Client: My target is an XRE family transcriptional regulator from Cyanophyceae, or possibly one domain of it: MTKHPLYKLYQPKIGKLIRSIRLELGMTQEQFAAYLGVVYPTVNRWENGHTQPSLMALRLIEKLLIDLGERGQEFLQQLQNRL

My starting binder is this nanobody: EVQLVESGGGLVQPGGSLRLSCAASGFKLRHYQMSWVRQAPGKGLEWIGRIAPLGVLAYNPSLKSLVTISRDNSKNTLYLQMNSLRAEDTATYYCARRLGFADENPEDINPEGYYWGQGTTVTVSS

The two are predicted to dock like this:
């Protein structure tokens, strides 16, 4: 996980990745924001390509991907394939 | 090898209840979106609901009052509890794992986008 740094991803790719992770978890943007400890408009702006996520937000997302085990690795690998 | 094996189907009287099981092997259930889908004789596929990683549930609104999806991660098993069964609930019931990334329309079932079990048949008859 640490060798695949999300902080080097920029829009629009990072917003699309965040949306894909949220949808895999079956969450609304409001639920996902609550899970990450941010407000809803922040997630909406990330997903729509309007803002770059902070380093702290990316660390939380990386931890979430670790918790998904092999599925989290699949997300990271598809990110590489789509660059 | 990924396997999904449904069980618990059978004959039940109207008004009865039934709990279906889906034993998964070759992957950890808790990491994937898992769905229940049914097909009545001569009809198309009807999505029942799904459980996502972290336990987030969604149900077909027309069936929400009749069904409950749960799982037991220690047994790697998915469940479908059905109550107040009617003749129109007669169908083959499948559990399914999404193959690609989830989208916002879980009710749109493309059979090619899922790994399917063999199904278990529920017959509701007097």
């Amino acid at each position: 996980m640490t060798k695949h740094p999300l902080y080097k991803l920029y829009q629009p790719k990072i917003g699309k990745l965040i949306r894909s992770i949220r949808l895999e978890l079956g969450m609304t943007q409001e639920q996902f924001a609550a899970y990450l400890g941010v407000v809803y408009p922040t997630v909406n702006r990330w997903e729509n390509g309007h803002t770059q996520p902070s380093l702290m937000a990316l660390r939380l997302i990386e931890k979430l991907l670790i918790d998904l085990g092999e599925r989290g690795q699949e997300f990271l690998q598809q990110l590489q394939n789509r660059l | 090898e990924v396997q999904l094996v449904e069980s618990g189907g059978g004959l039940v009287q109207p008004g009865g209840s039934l709990r279906l099981s889906c034993a998964a092997s070759g992957f950890k259930l808790r990491h994937y979106q898992m769905s229940w889908v049914r097909q009545a004789p001569g009809k198309g596929l009807e999505w029942i609901g799904r459980i996502a990683p972290l336990g987030v549930l969604a149900y077909n609104p027309s069936l929400k009052s009749l069904v409950t999806i749960s799982r037991d991660n220690s047994k790697n098993t998915l469940y479908l509890q059905m109550n107040s069964l009617r003749a129109e609930d007669t169908a083959t019931y499948y559990c399914a794992r999404r193959l690609g990334f989830a989208d916002e329309n879980p009710e749109d079932i493309n059979p090619e986008g899922y790994y399917w079990g063999q199904g278990t048949t529920v017959t509701v008859s007097s």

Where does it sit?

Consultant: On a mostly helical surface that includes target residues Arg19 to Met27 and Leu68 to Gln78. Numbering is sequential along each chain, with no antibody scheme. The structures, and every verdict on whether binding rises, falls or holds, are computed rather than measured.

Client: The first mutant is V56L+L99Y. Val56 in CDR2 rests against target Met27, and Leu99 in CDR3 grazes target Arg71. Tell me what the pair does to affinity.

Consultant: Raises it, in the prediction, so both mutations are carried forward. Leu56 still meets Met27, while Tyr99 brushes target Arg71 and Glu74. Binder Lys28 and His31 gain hydrogen bonds to target Glu70, although binder Glu104 loses its salt bridge to target Arg19. Neither mutation can be credited alone.

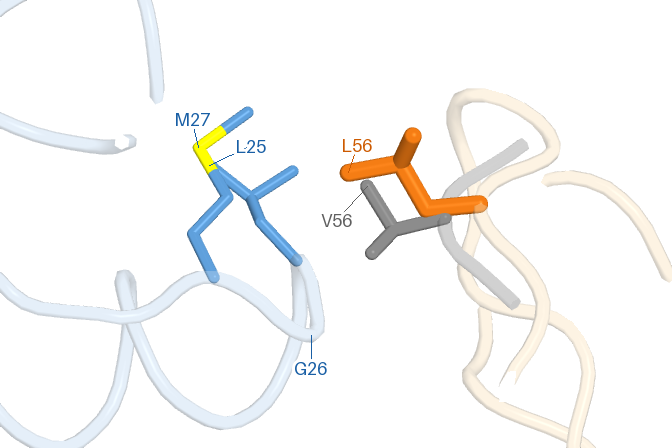
V56L beside target Leu25, Gly26 and Met27, with the old side chain gray, the new one orange and target residues blue. Throughout, dashed lines are the polar contacts of just the one model drawn; some don't hold up in repeat predictions, and the text doesn't count them.

Client: Phe101 in CDR3 now lies against target Lys16, Leu17, Gln78 and Leu79. Rate F101V as positive, negative or null for affinity.

Consultant: Strongly negative, by prediction. No reliable pose emerges. Valine is probably too short to span the two target helices as the ring does.

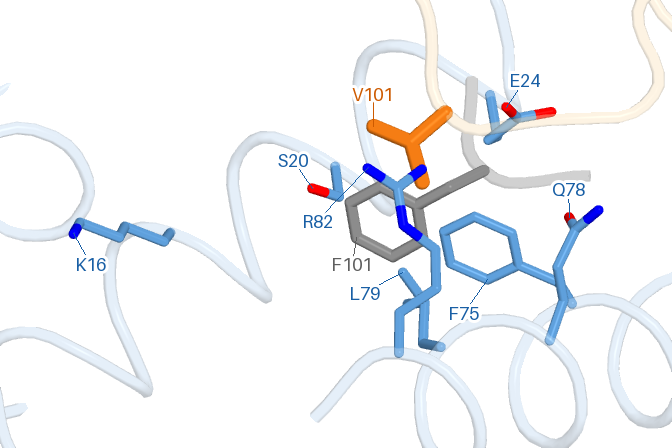
F101V among target Lys16, Phe75, Gln78 and Leu79.

Client: Tyr32 in CDR1 touches target Glu70 and Arg71 and hydrogen-bonds to Glu74, while Ala52 in CDR2 touches target Leu25. Does Y32S+A52R favour or disfavour binding?

Consultant: It heavily disfavours predicted binding, and the binder cannot be placed with confidence. Arginine may be too bulky beside Leu25, or serine may offer too little surface, but the effects cannot be separated.

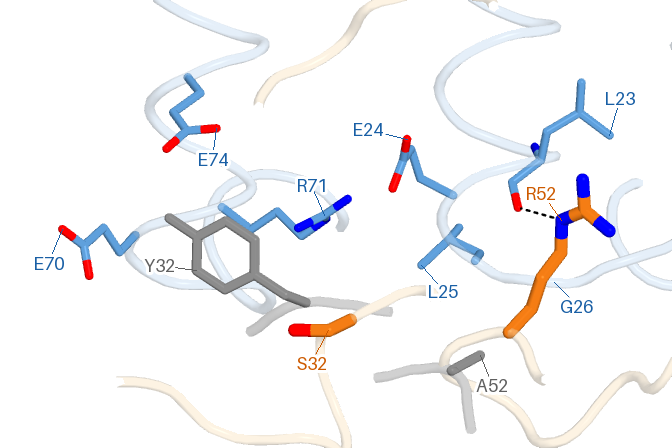
Y32S+A52R with target Leu25, Glu70, Arg71 and Glu74.

Client: Would ordering Y32V, replacing that same ring and its bond to target Glu74, give me a better binder than I have now?

Consultant: Yes, a better binder is predicted, and it becomes the best design so far. Val32 keeps only the contact with target Arg71, and the hydrogen bonds to target Glu70 go. However, binder Arg98 gains hydrogen bonds to the side chain and backbone of target Ser20. The smaller residue may let CDR3 settle against that helix.

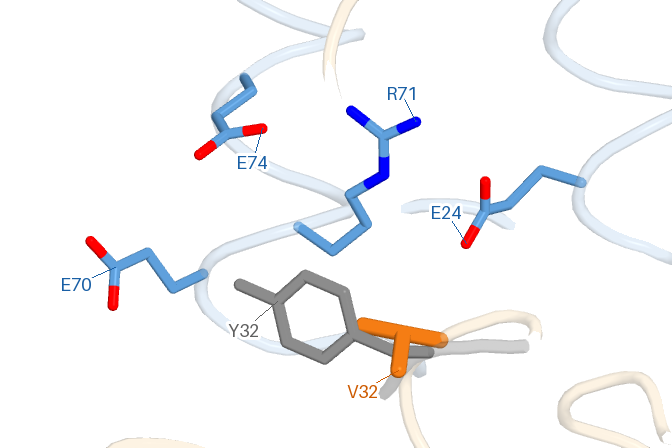
Y32V near target Glu24, Glu70, Arg71 and Glu74.

Client: Asp103 in CDR3 leans on target Arg19 and bonds to it through the binder's backbone. Could D103T give a tighter hold?

Consultant: No, the modelled hold is much looser. Thr103 only skims target Leu23, and binder Arg98 loses its bonds to target Ser20. Aspartate's negative charge may keep the loop positioned near the positive Arg19.

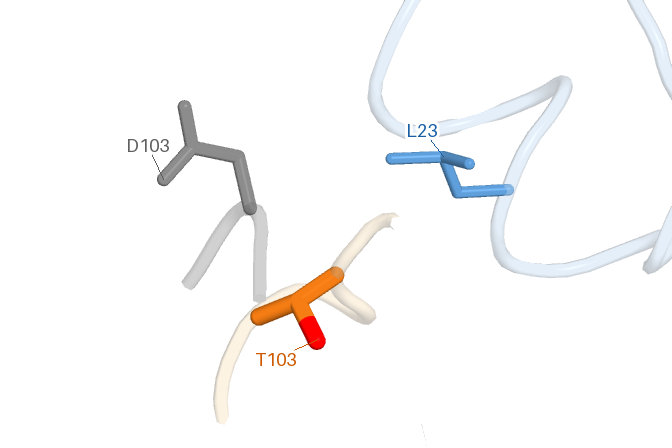
D103T near target Leu23, with the old binder laid onto the new pose.

Client: R50K+D103S changes that Arg19 partner again, along with Arg50 in CDR2, which hydrogen-bonds to the backbone of target Gly26. What happens to affinity?

Consultant: Predicted affinity falls sharply. Lys50 hardly reaches Gly26, Ser103 just grazes target Leu23, and binder Arg98 again leaves target Ser20. The resemblance to D103T casts suspicion on the serine, though lysine's shorter reach could contribute.

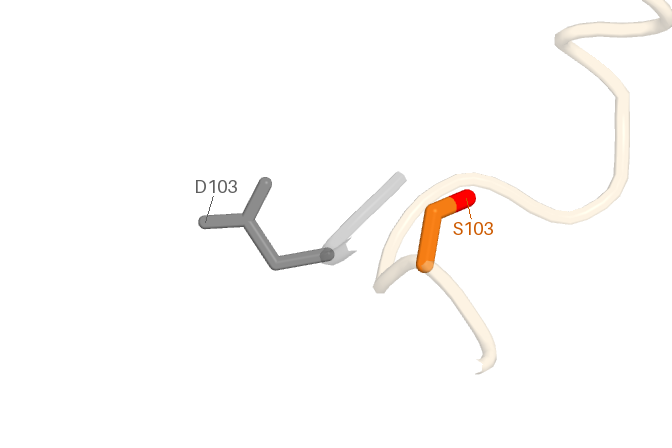
D103S, with the old binder laid onto the new pose and no target residue close enough to draw.

Client: Arg30 in CDR1 has no lasting contact with the target. Is R30K positive, negative or null?

Consultant: Null, most likely, going by the prediction. Lys30 makes no steady contact either and keeps the charge, so the target probably sees little difference. Arg30 stays.

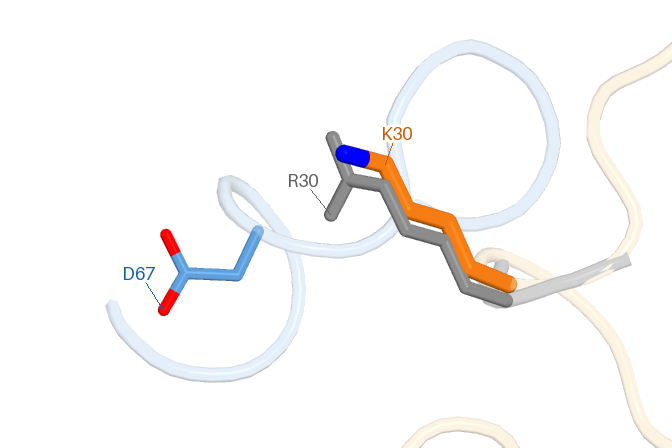
R30K with target Asp67.

Client: Binder Tyr99 only brushes target Arg71. Comment on whether Y99F favours or disfavours binding.

Consultant: It is expected to do neither. Phe99 brushes Arg71 in the same way, although binder Ala52 loses touch with target Leu25. The hydroxyl seems dispensable, but the best design so far keeps Tyr99.

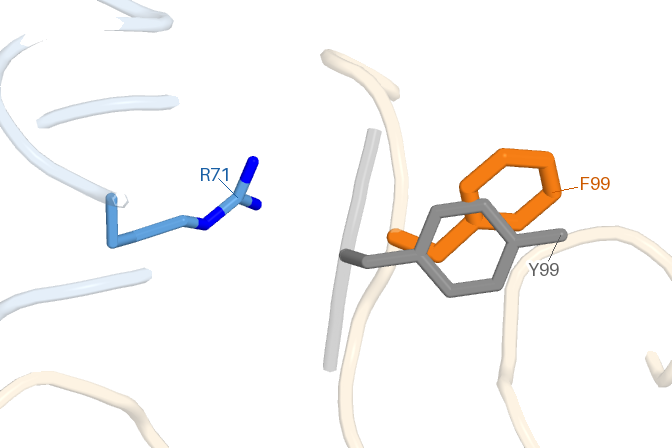
Y99F beside target Arg71.

Client: Gln33 in CDR1 hydrogen-bonds to target Leu23 and Glu24. Arg98 in CDR3 bonds to target Ser20, forms a salt bridge with Glu24 and lies near the like-charged Arg71. Would Q33R+R98S give me a better binder?

Consultant: No, a far worse one is predicted. Arg33 preserves the glutamine's hydrogen bonds, but Ser98 scarcely reaches Glu24 or Arg71. Binder Phe101 and Asn105 also lose bonds to target Ser20 and Arg19, respectively. That points toward position 98 without isolating it.

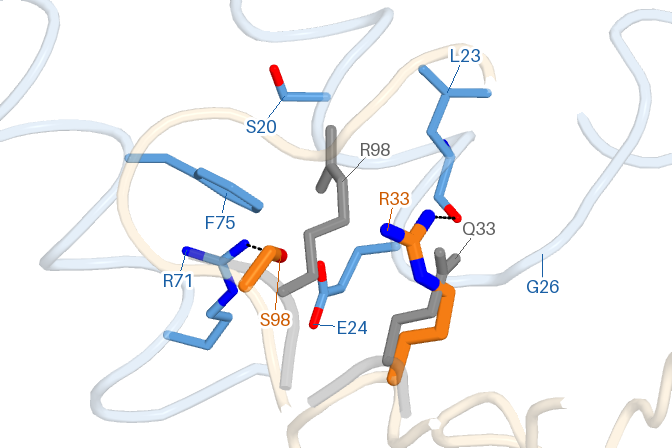
Q33R+R98S with target Ser20, Leu23, Glu24 and Arg71.

Client: Could R98T alone, replacing that partner of target Ser20 and Glu24, tighten the hold?

Consultant: No, the computed hold is far looser, with no dependable pose. Threonine is short and neutral, so it presumably cannot both reach Ser20 and pair with Glu24.

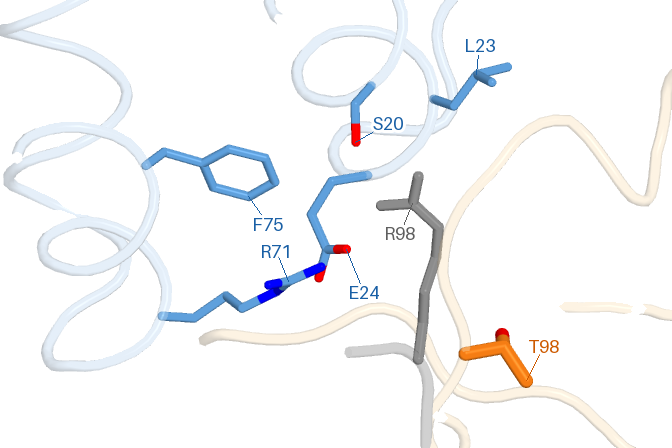
R98T laid onto the earlier design's pose, near target Ser20, Glu24 and Arg71.

Client: The backbone of Gly100 in CDR3 hydrogen-bonds to target Arg71. Tell me what G100S does to affinity.

Consultant: Lowers it, as modelled. Ser100 keeps that bond, but binder Arg98 loses its bonds to target Ser20 and its close fit against Glu24. Glycine may permit a loop shape that a side chain disturbs.

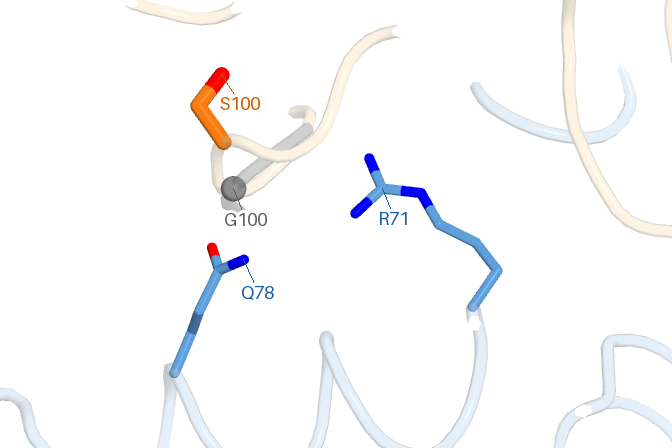
G100S with target Arg71 and Gln78.

Client: Binder Phe101 now nestles against target Leu17, Glu74, Phe75 and Gln78, with its backbone bonded to Ser20. Binder Glu104 skims target Leu23. How would you rate F101M+E104L?

Consultant: Negative for predicted affinity. Met101 retains those contacts except Leu17, Leu104 still only skims Leu23, and binder Arg98 loses part of its contact with target Ser20 and Glu24. A flexible methionine may fill the space less well than a ring, though removing the charge at 104 could also matter.

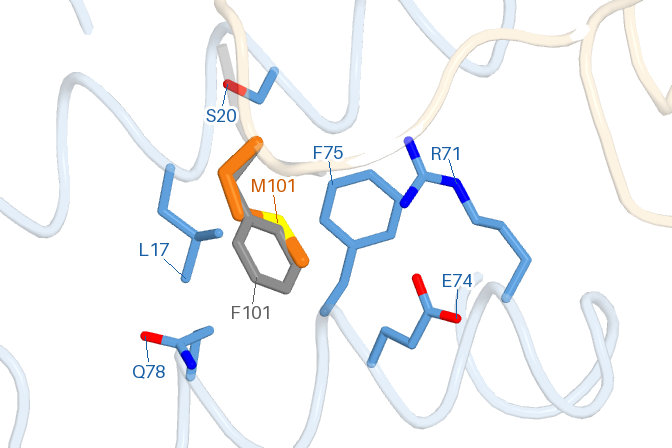
F101M among target Leu17, Ser20, Glu74, Phe75 and Gln78.

Client: Binder Gln33 bonds to the backbone of target Leu23, and its own backbone bonds to target Glu24. Does Q33Y favour binding?

Consultant: It strongly disfavours modelled binding, and no convincing pose is found. Flexible arginine keeps those bonds in the earlier double mutant, so the rigid ring may simply not fit here.

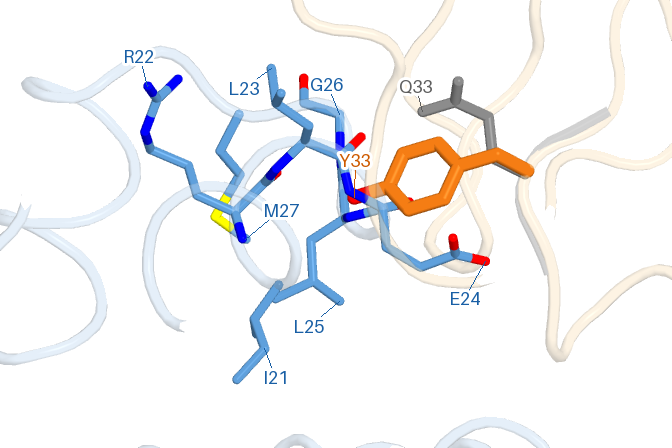
Q33Y laid onto the earlier design's pose, beside target Leu23, Glu24 and Gly26.

Client: Binder Val32 touches target Arg71, and binder Asp103 engages target Arg19. Would ordering V32Y+D103S get me a better binder?

Consultant: No, expect a much worse one. Tyr32 recovers its contacts with target Glu70 and Glu74, but Ser103 gives up Arg19, and binder Arg98 parts from target Ser20. Both mutations may hurt, since one undoes an earlier gain and the other removes the aspartate.

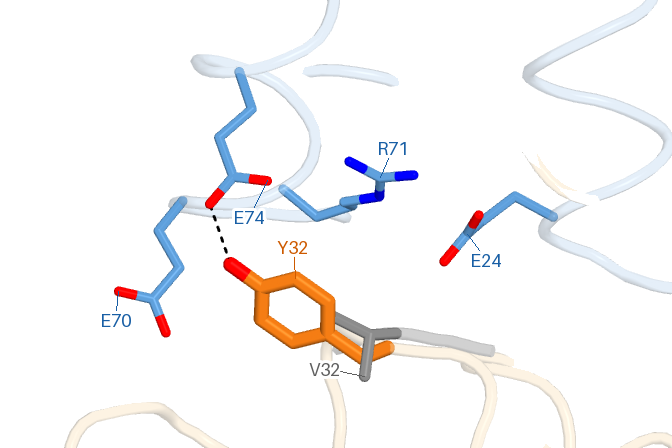
V32Y near target Glu24, Glu70, Arg71 and Glu74.

Client: Glu107 in CDR3 makes no consistent target contact. Could E107Y give a tighter hold?

Consultant: No, a far looser one is predicted. Tyr107 makes no steady contact either, yet binder Arg98 loses its bonds to target Ser20. Direct contacts at 107 don't explain this; an effect on loop shape or overall charge is possible.

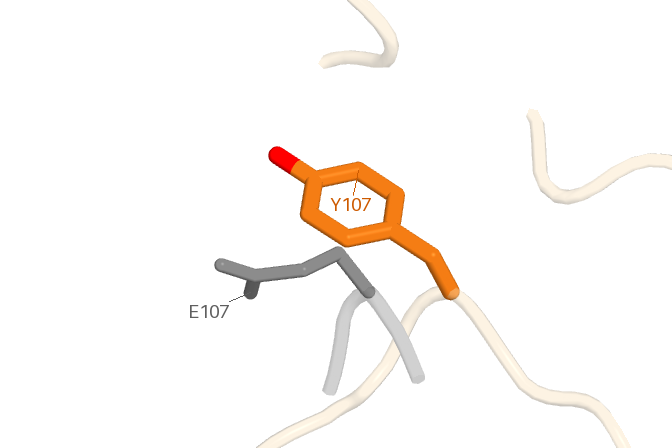
E107Y, with no target residue close enough to draw.

Client: V32W+R98E replaces the binder's valine against target Arg71 and its arginine on target Ser20 and Glu24. What does that do to affinity?

Consultant: Computed affinity drops steeply, and there is no trustworthy pose. Glutamate might suit Arg71, but it would face the negative Glu24, and tryptophan may crowd position 32. Either could be responsible.

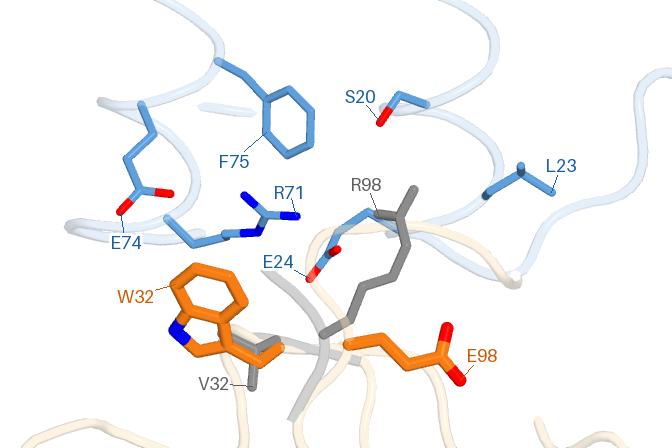
V32W+R98E laid onto the earlier design's pose, with target Ser20, Glu24, Arg71 and Glu74.

Client: Rate D103S by itself, removing only the binder's aspartate at target Arg19.

Consultant: Strongly negative for predicted affinity. Ser103 merely grazes target Leu23, and binder Arg98 loses target Ser20. Binder Leu54 and Leu56 gain contacts with target Tyr35 and Met27, which fail to compensate. Serine, like threonine, lacks the charge that probably suits Arg19. This mutation could account for both double mutants containing it, so the effect of R50K remains unknown.

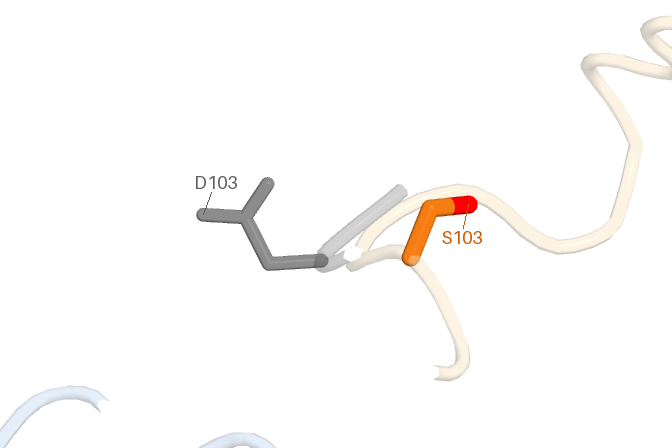
D103S, with the old binder laid onto the new pose and no target residue near enough to show.

Client: R98K keeps the positive charge with which binder Arg98 meets target Ser20 and Glu24. Does it favour or disfavour binding?

Consultant: It greatly disfavours predicted binding. Lys98 makes only a backbone hydrogen bond to target Arg71, with no salt bridge or bonds to Ser20. Charge alone appears insufficient: arginine's longer reach and branched, hydrogen-bonding tip probably let it engage both partners at once.

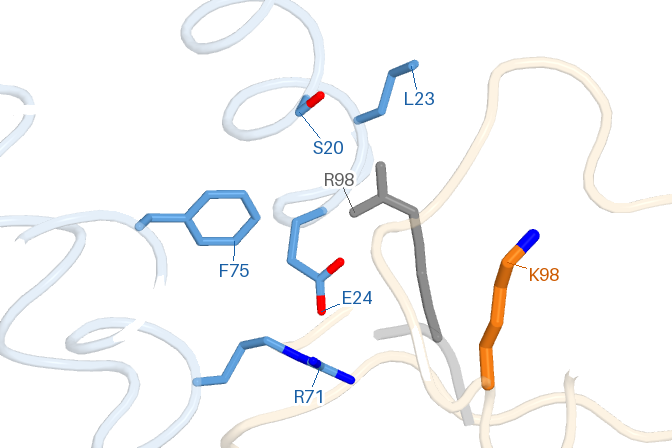
R98K with target Ser20, Leu23, Glu24 and Arg71.

Client: Which design is best overall?

Consultant: The one carrying Y32V+V56L+L99Y. It is predicted to bind far better than the start, with moderate confidence in the modelled interface. Its sequence is: EVQLVESGGGLVQPGGSLRLSCAASGFKLRHVQMSWVRQAPGKGLEWIGRIAPLGLLAYNPSLKSLVTISRDNSKNTLYLQMNSLRAEDTATYYCARRYGFADENPEDINPEGYYWGQGTTVTVSS

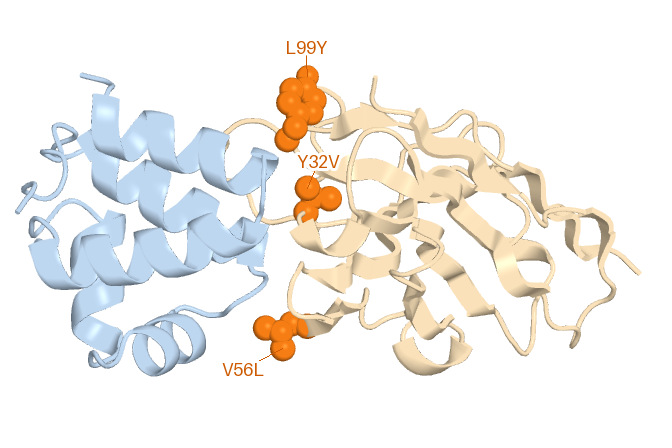
The whole final complex, with the target pale blue, the binder pale orange and the Y32V+V56L+L99Y side chains as orange spheres.

Client: So what does this target want from a binder?

Consultant: The predictions favour a CDR3 seated against target Arg19, Ser20 and Glu24. That means arginine at binder position 98 for Ser20 and Glu24, aspartate at 103 beside Arg19, and phenylalanine at 101 between target Leu17 and Phe75. Binder Gly100 and Glu107 are worth keeping, perhaps to support the loop.

In CDR1, they favour a compact valine over tyrosine at 32, and glutamine at 33 to bond with the target backbone. Binder Leu56 and Tyr99 help as a pair, while lysine at 30 and phenylalanine at 99 are tolerated.

They argue against replacing binder Arg98, even with lysine, and against a small side chain at 101, a small neutral one at 103, or tyrosine at 33 or 107. Watch for indirect damage too: many of the poorer mutants leave Arg98 in the sequence yet lose its bonds to target Ser20.